How does a small helical protein hold on to a surface that is partly oily and partly charged? Nonpolar side chains need cover from water, while charges and exposed backbone need partners to replace the water they lose. That is the problem posed by our target, a DUF4219 domain-containing protein from Podarcis lilfordi. Every structure and outcome here comes from a prediction, not a measurement, and real binding may differ.

The target sequence: MVDWVPEAEKALVFPQLTDENYSLWSFRVEALLTSREVWTYVTDDPPDPVTNAWSKGDAKARVIINLAVSDQQVVYIRNKKTAKEMWDSLAAMHVRKESASALTFFKQLYQTKLQPGGDLAAHLRRLEAIRGKLIRRDMEIPDIQYVFIILCSLNEDFDGIASQISAVPPAQLTV

The starting minibinder, 65 residues long: MSPVQRMMVLAVARFLYEQADRRPKSEIRHLLAGLEEFANEVGPDDPEGMAEFRAIKRMIEAKLS

This is the structural model for those sequences.
Amino acid sequence: MVDWVPEAEKALVFPQLTDENYSLWSFRVEALLTSREVWTYVTDDPPDPVTNAWSKGDAKARVIINLAVSDQQVVYIRNKKTAKEMWDSLAAMHVRKESASALTFFKQLYQTKLQPGGDLAAHLRRLEAIRGKLIRRDMEIPDIQYVFIILCSLNEDFDGIASQISAVPPAQLTV
Amino acid sequence: MSPVQRMMVLAVARFLYEQADRRPKSEIRHLLAGLEEFANEVGPDDPEGMAEFRAIKRMIEAKLS
């Protein structure tokens, strides 16, 4: 029991994998697996036939990945036989989920409107927070599109403002 | 302010300037106050962007007087 919970657990000061944090989680777990000299079992195909040394290294990598995921994520790895299979399953699931999540936040940008009499500072902070969620998922929208979204959130006449912003030459946007 | 934050603050300020003749003055003052609150939060490390904002703010205030 204790032997499979090494000092790596004490050094695991970052959150376990959830649906919200795959990109940062994967960077940190790669660093951990590298420091334990077992990252190659995630990146490389198993030898044919497998060796005892390979099996031991693979088992170490699998333990680290297992400990790094929340209980809700275990379903994606419990039937996988190698560290590479476990890692690839998590990557496939989370790339797809991150795309769906990003679409939800993208829709939130377009759907979040300033209410009559509303607090504009709070509204802008809310839009910045939603944009931050997209950035954390490596899905930054173009600056001009973001400005257009903000202006549409303030105005019942979206077409007039959108046309003016879209017609601004790039030289004017750099000032 | 980051470059995108500057672009956003100035775009909203220009929008308020264009709306100042079309909406109740109290509404424009309320929105301008909120925009200024946000600009002051994100603006201290961008004096050029804040200067541009304040120029547009003066133009809005002239329309409201």
């Amino acid at each position: 029991m204790v032997d499979w919970v090494p000092e790596a657990e004490k050094a695991l000061v970052f959150p376990q994998l959830t649906d919200e944090n795959y990109s940062l989680w994967s960077f940190r777990v790669e660093a951990l697996l590298t420091s334990r000299e077992v990252w190659t079992y995630v990146t490389d195909d198993p030898p044919d036939p497998v060796t005892n040394a390979w099996s031991k290294g693979d088992a170490k990598a699998r333990v680290i990945i297992n400990l790094a995921v929340s209980d809700q994520q275990v379903v994606y790895i419990r039937n996988k036989k190698t560290a590479k299979e476990m890692w690839d399953s998590l990557a496939a699931m989370h790339v797809r989920k991150e795309s769906a999540s990003a679409l939800t936040f993208f829709k939130q940008l377009y759907q979040t409107k300033l209410q009559p009499g509303g607090d504009l500072a709070a509204h802008l902070r809310r839009l910045e927070a939603i944009r931050g969620k997209l950035i954390r998922r490596d899905m930054e929208i173009p600056d001009i599109q973001y400005v257009f979204i903000i202006l549409c959130s303030l105005n019942e006449d979206f077409d007039g403002i959108a046309s003016q912003i879209s017609a601004v030459p790039p030289a004017q946007l750099t000032v | 302010m980051s470059p995108v934050q500057r672009m956003m603050v100035l775009a909203v300020a220009r929008f308020l300037y264009e709306q100042a003749d079309r909406r109740p003055k109290s509404e424009i003052r309320h929105l301008l106050a909120g925009l200024e609150e946000f600009a002051n939060e994100v603006g201290p490390d961008d004096p050029e962007g804040m200067a541009e904002f304040r120029a547009i703010k003066r133009m809005i205030e002239a329309k409201l007087s």

At the outset, the binder's first helix lays V4, M7, M8, V12 and F15 against the target, while its second contributes H30, L31, E37, F38 and E41. Substitutions are always in the binder, and residues numbered above 100 always belong to the target. Each variant is compared with the baseline, the best design so far.

Does V12A with F38W strengthen or weaken the complex? It weakens it greatly, the model predicts, leaving no reliable pose. In the baseline, V12 rests on target L154, and F38 on A121, L124 and R125. Alanine may leave a gap and tryptophan may crowd its site, but we cannot separate the two effects.

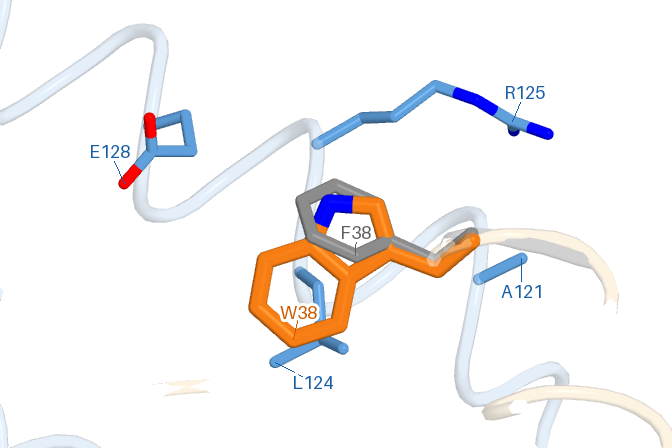
F38W is overlaid on the earlier pose near target A121, L124, R125 and E128, with the old side chain gray, the new one orange and target residues blue. The close-ups each come from a single predicted structure, whose polar contacts are dashed; only those that persist from model to model count as bonds in the text.

Can you tell me whether M8V improves or worsens binding? It improves predicted binding. Methionine at this first-helix position touches target E128 and I150; valine keeps I150 and exchanges E128 for Y146, while binder M7 picks up I144. A compact hydrocarbon probably suits these nonpolar neighbours better than a long, flexible chain. M8V enters the baseline.

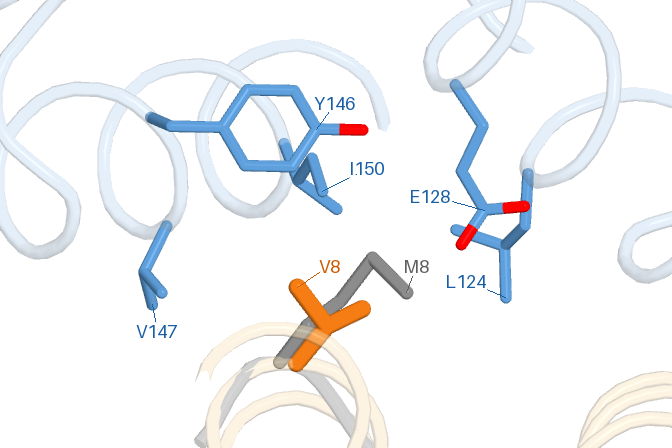
M8V is shown with target L124, E128, Y146, V147 and I150.

Tighter or looser after Q19I and S65Q? Tighter, by prediction. Q19, on the first helix, only grazes target N155, whereas isoleucine settles against the ring of F158. Binder R14 also gains I165 and L173, and F15 gains I161, though V4 and M7 each give up a neighbour. Position 65 has no lasting target contact either way, so Q19I is the likelier cause, although it is not tested alone. Both carry forward.

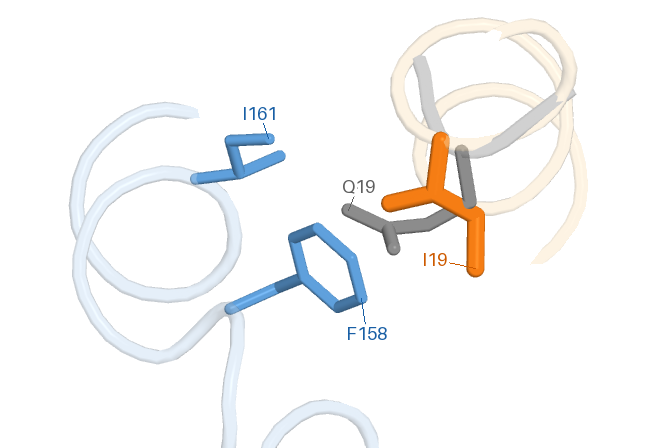
Q19I is shown near target F158 and I161, with the old binder overlaid on the new pose.

Does R14M strengthen or weaken the complex? The model expects it to weaken. Arginine lies against target I165 and L173, but methionine finds no stable partner, and binder E18, R22 and R23 lose their packing on I161 or F158. A new salt bridge from R23 to D157 does not make up for this. Arginine's long stem can evidently serve as a packing surface.

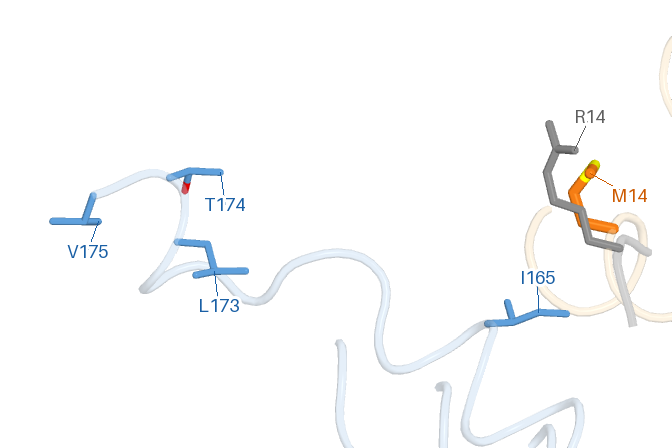
R14M is shown with target I165, L173, T174 and V175.

Do Q5N and G34W improve or worsen binding? They worsen it sharply in the prediction, and no dependable pose remains. Q5 hydrogen-bonds to target E128, which the shorter asparagine may not reach. G34, on the second helix, skims L120 and A121, where there may be no room for tryptophan. Either could be responsible.

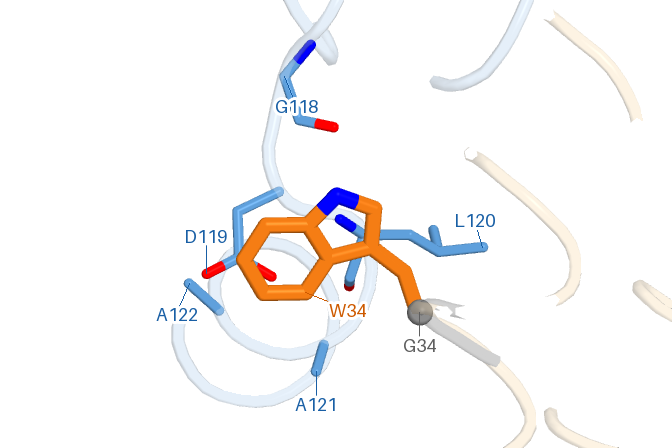
G34W is overlaid on the earlier pose beside target G118, D119, L120, A121 and A122.

Tighter or looser with V8M and E18L? Much looser, as modelled. The restored methionine adds target L124 and E128 to valine's Y146 and I150, and leucine at 18 trades glutamate's I161 for I165. Meanwhile, binder A11, R14 and R22 lose L151, I165 and F158, respectively. The result agrees with the earlier preference for valine, though E18L may contribute. Notice that a side chain can touch more residues in a poorer design.

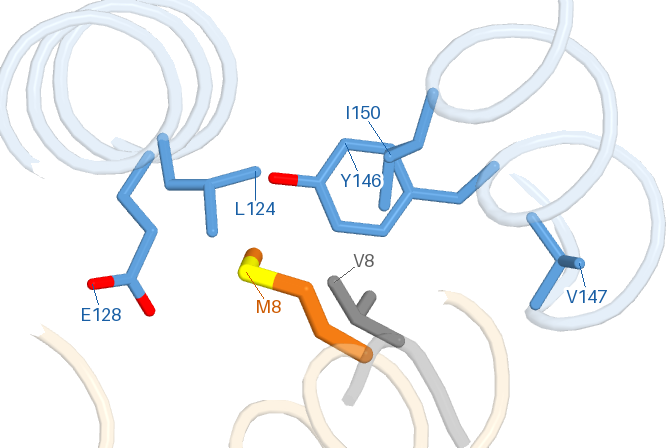
V8M is shown with target L124, E128, Y146, V147 and I150.

Do Q5P, F15Y and A55F together strengthen or weaken the complex? They are predicted to weaken it severely. F15 sits among target L151, L154, F158, I161, A162 and I165; tyrosine loses the last three, perhaps because its hydroxyl is ill suited to so oily a site. Proline gives up the hydrogen bond to E128 and can distort a helix. On the third helix, A55 brushes V175, but phenylalanine finds no lasting contact. The blame cannot be divided.

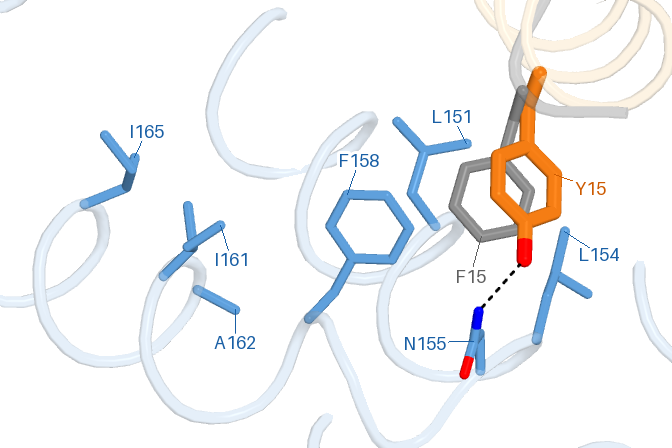
F15Y is shown among target L151, L154, N155, F158, I161, A162 and I165.

Would you say E27Y improves or worsens binding? It worsens computed binding. On the second helix, glutamate just brushes target N155, and tyrosine just brushes L154. The larger changes lie elsewhere: binder R14 loses I165 and L173, and F15 loses A162. The effect seems indirect, and these contacts do not reveal its cause.

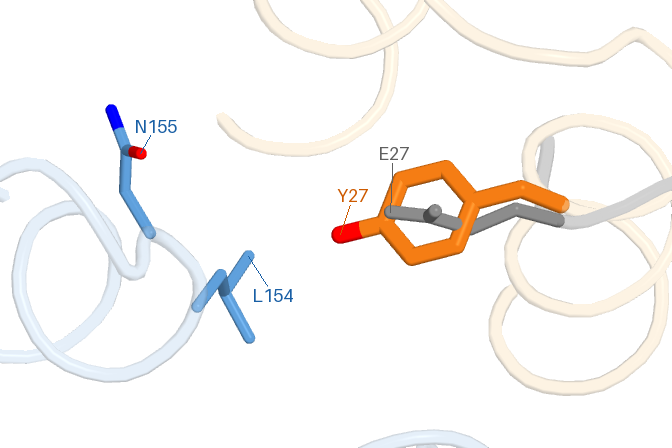
E27Y is shown beside target L154 and N155.

Tighter or looser after A11N, R22Y and F38W? Looser, the model says. A11 touches target L151, whereas the polar asparagine meets V147 instead. Tyrosine in the binder's loop loses R22's contact with F158. Tryptophan keeps A121 and L124 but drops R125 and E128, so the bigger ring buys no extra partners. A pose survives this time, which suggests that F38W need not abolish docking.

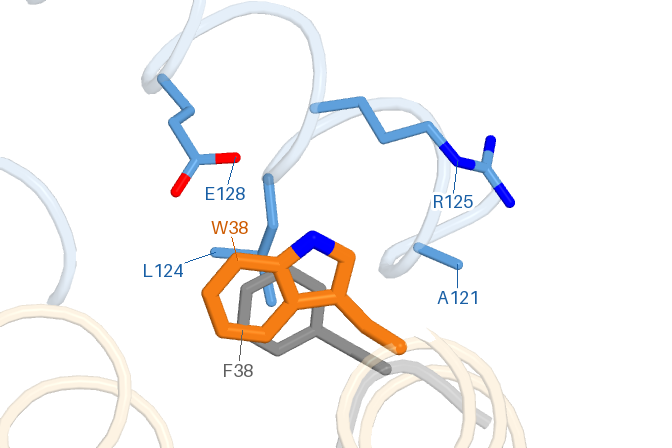
F38W is shown with target A121, L124, R125 and E128.

Do M7R, E41D and M59K strengthen or weaken the complex? They strengthen it in the model. R7 keeps methionine's packing on target D143, V147 and P170, and adds hydrogen bonds to the backbone of S166 and V168. On the third helix, K59 likewise keeps V175 and bonds to its backbone. D41 preserves the salt bridge to R125. Binder L10, Y17 and I56 gain L173, V175 and T174, respectively, although A11 and R14 lose some packing.

Long side chains with hydrogen-bonding tips plausibly suit this stretch, where backbone oxygens lie beside nonpolar groups. No substitution is isolated, and all three join the baseline.

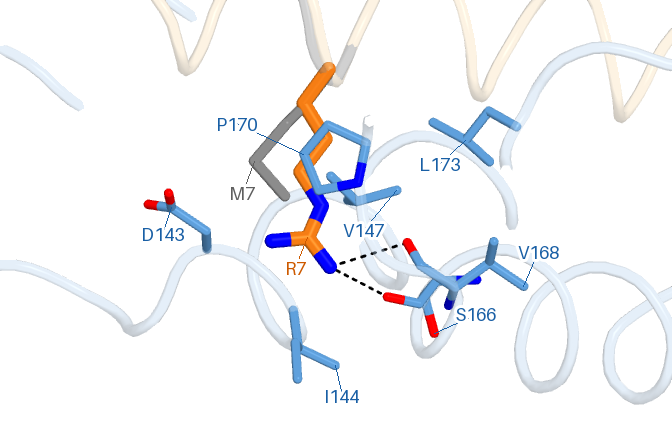
M7R is shown with target D143, I144, V147, S166, V168, P170 and L173.

Does E52Q improve or worsen binding? Neither; the prediction looks neutral. E52, on the third helix, rests on target T174, while glutamine only grazes A171. Binder I56 loses T174, and R14 and K59 lose backbone hydrogen bonds to L173 and V175. These contacts near the target's end seem individually dispensable. The baseline keeps glutamate.

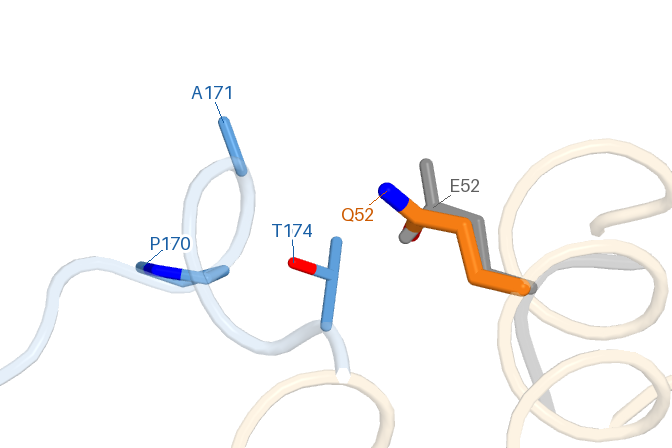
E52Q is shown near target P170, A171 and T174.

Tighter or looser after R22L? Looser, by prediction. Both side chains lie against target F158, and binder R14 loses its hydrogen bond to the L173 backbone. That bond also vanished with E52Q at no evident cost, so the contacts explain little. Arginine may simply suit the binder's loop, or the aromatic face of F158, better than leucine.

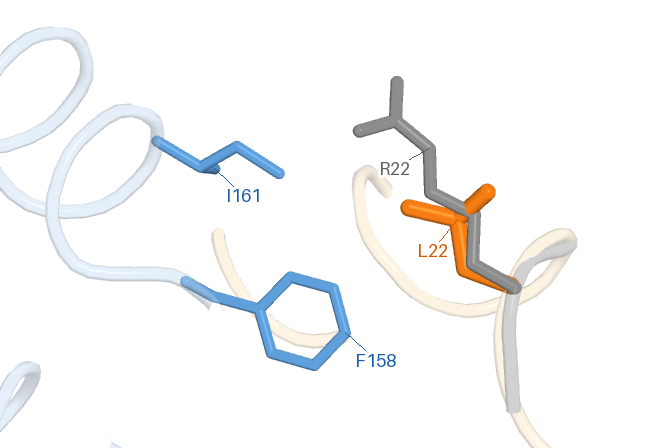
R22L is shown beside target F158 and I161.

Does E27D with F38I strengthen or weaken the complex? It weakens the modelled complex drastically, and no trustworthy pose emerges. Isoleucine lacks the flat ring that F38 spreads across target A121, L124, R125 and E128. Aspartate shortens a side chain that hardly reaches N155, but position 27 has already proved sensitive, so both remain suspects.

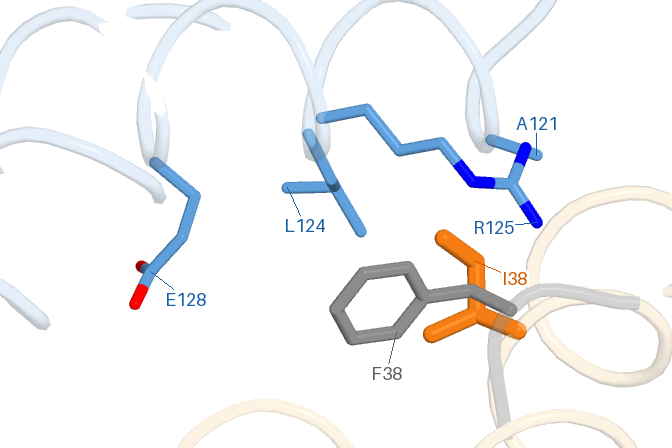
F38I is shown with target A121, L124, R125 and E128.

Can you tell me whether R7Q, E27M and L31A improve or worsen binding? They greatly worsen predicted binding, and the binder's placement becomes uncertain. Glutamine lacks the reach and charge that R7 brings to the backbone of target S166 and V168. Alanine removes most of the side chain that covers L120, and methionine removes the charge at 27. Any of these could matter.

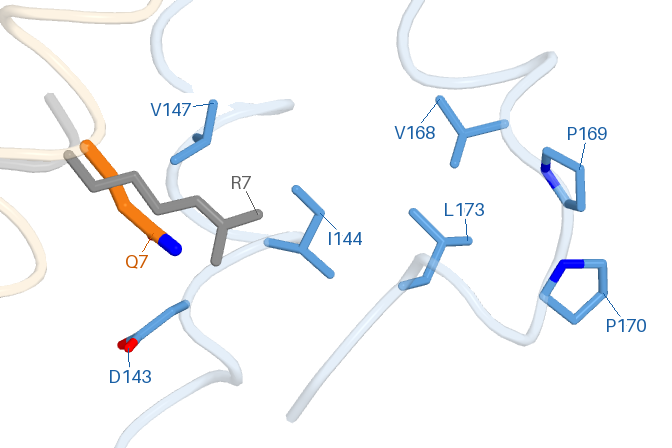
R7Q is shown with target D143, I144, V147, V168, P169, P170 and L173.

Tighter or looser with Y17H and K59E? Looser, we expect from the model. Y17 and K59 both touch target V175, and neither replacement keeps a stable contact. Histidine is smaller than tyrosine, and glutamate cannot donate lysine's hydrogen bond. Binder R7 also loses S166, V168 and P170, suggesting that the hold on the whole terminal stretch slackens.

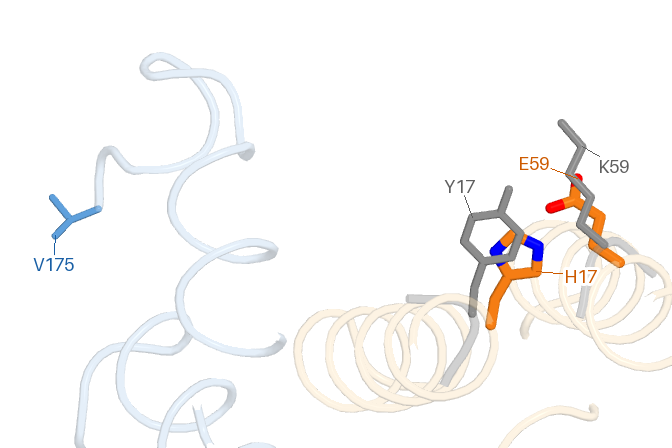
K59E and Y17H are shown beside target V175.

Does E27V strengthen or weaken the complex? It weakens it greatly in the prediction. The faint contact with target N155 disappears, and binder R7 again loses S166, V168 and P170. Every variant that replaces E27 fares worse, including both single substitutions. Glutamate may support the binder's own fold or charge balance, but its target contacts cannot account for this.

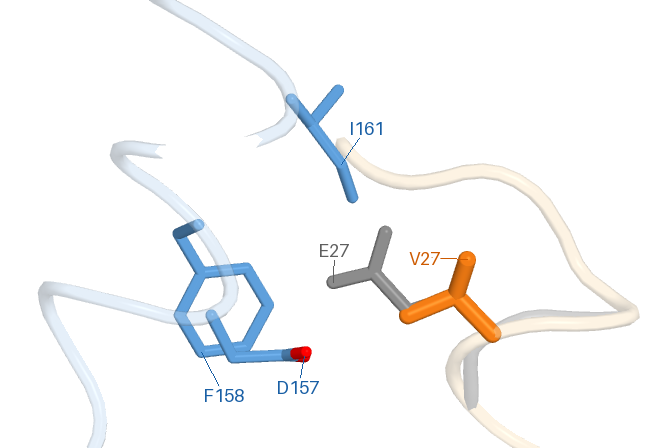
E27V is shown near target D157, F158 and I161, with the old binder overlaid on the new pose.

Does F38Y improve or worsen binding? Neither, really, as computed. Tyrosine keeps the packing on target A121, L124 and R125, and replaces packing on E128 with a hydrogen bond. Here the hydroxyl has a partner, though that bond may only repay the cost of leaving water. The baseline retains F38.

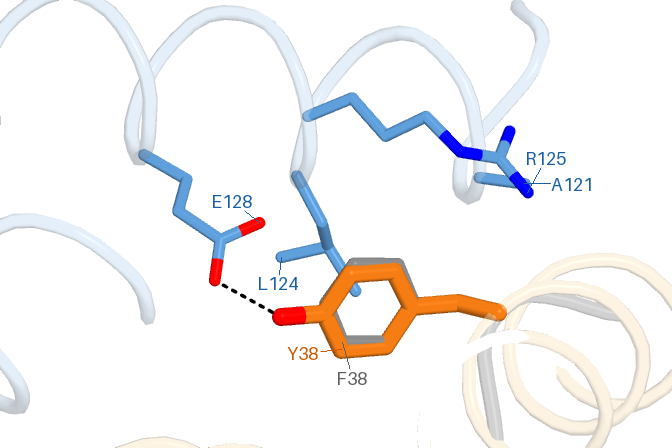
F38Y is shown with target A121, L124, R125 and E128.

The best design overall therefore carries M7R, M8V, Q19I, E41D, M59K and S65Q. It is predicted to bind far better than the start, with a confidently modelled interface.

Its sequence: MSPVQRRVVLAVARFLYEIADRRPKSEIRHLLAGLEEFANDVGPDDPEGMAEFRAIKRKIEAKLQ

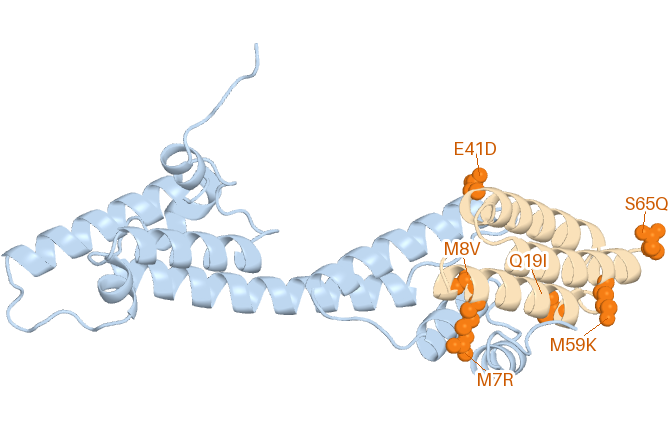
The final complex is shown with the target pale blue, the binder pale orange and side chains that differ from the start as orange spheres.

So what does this target want from a binder? The predictions favor a nonpolar face on the first helix: compact V8 against target Y146 and I150, V12 against L151 and L154, F15 in the hydrophobic cluster, and I19 on F158. On the second helix, they favor L31 over L120, phenylalanine or tyrosine at 38, and an acid at 41 facing R125. Around that core, they favor long polar side chains: Q5 for E128, R22 beside F158, and R7, R14 and K59 to pack on the target's terminal stretch and bond to its backbone.

They argue against replacing E27 or swapping R14 or R22 for nonpolar residues. Less certainly, because these substitutions come in groups, they discourage shrinking V12 or L31, adding bulk at 34, placing a hydroxyl at 15 or an acid at 59, and putting tryptophan or isoleucine at 38.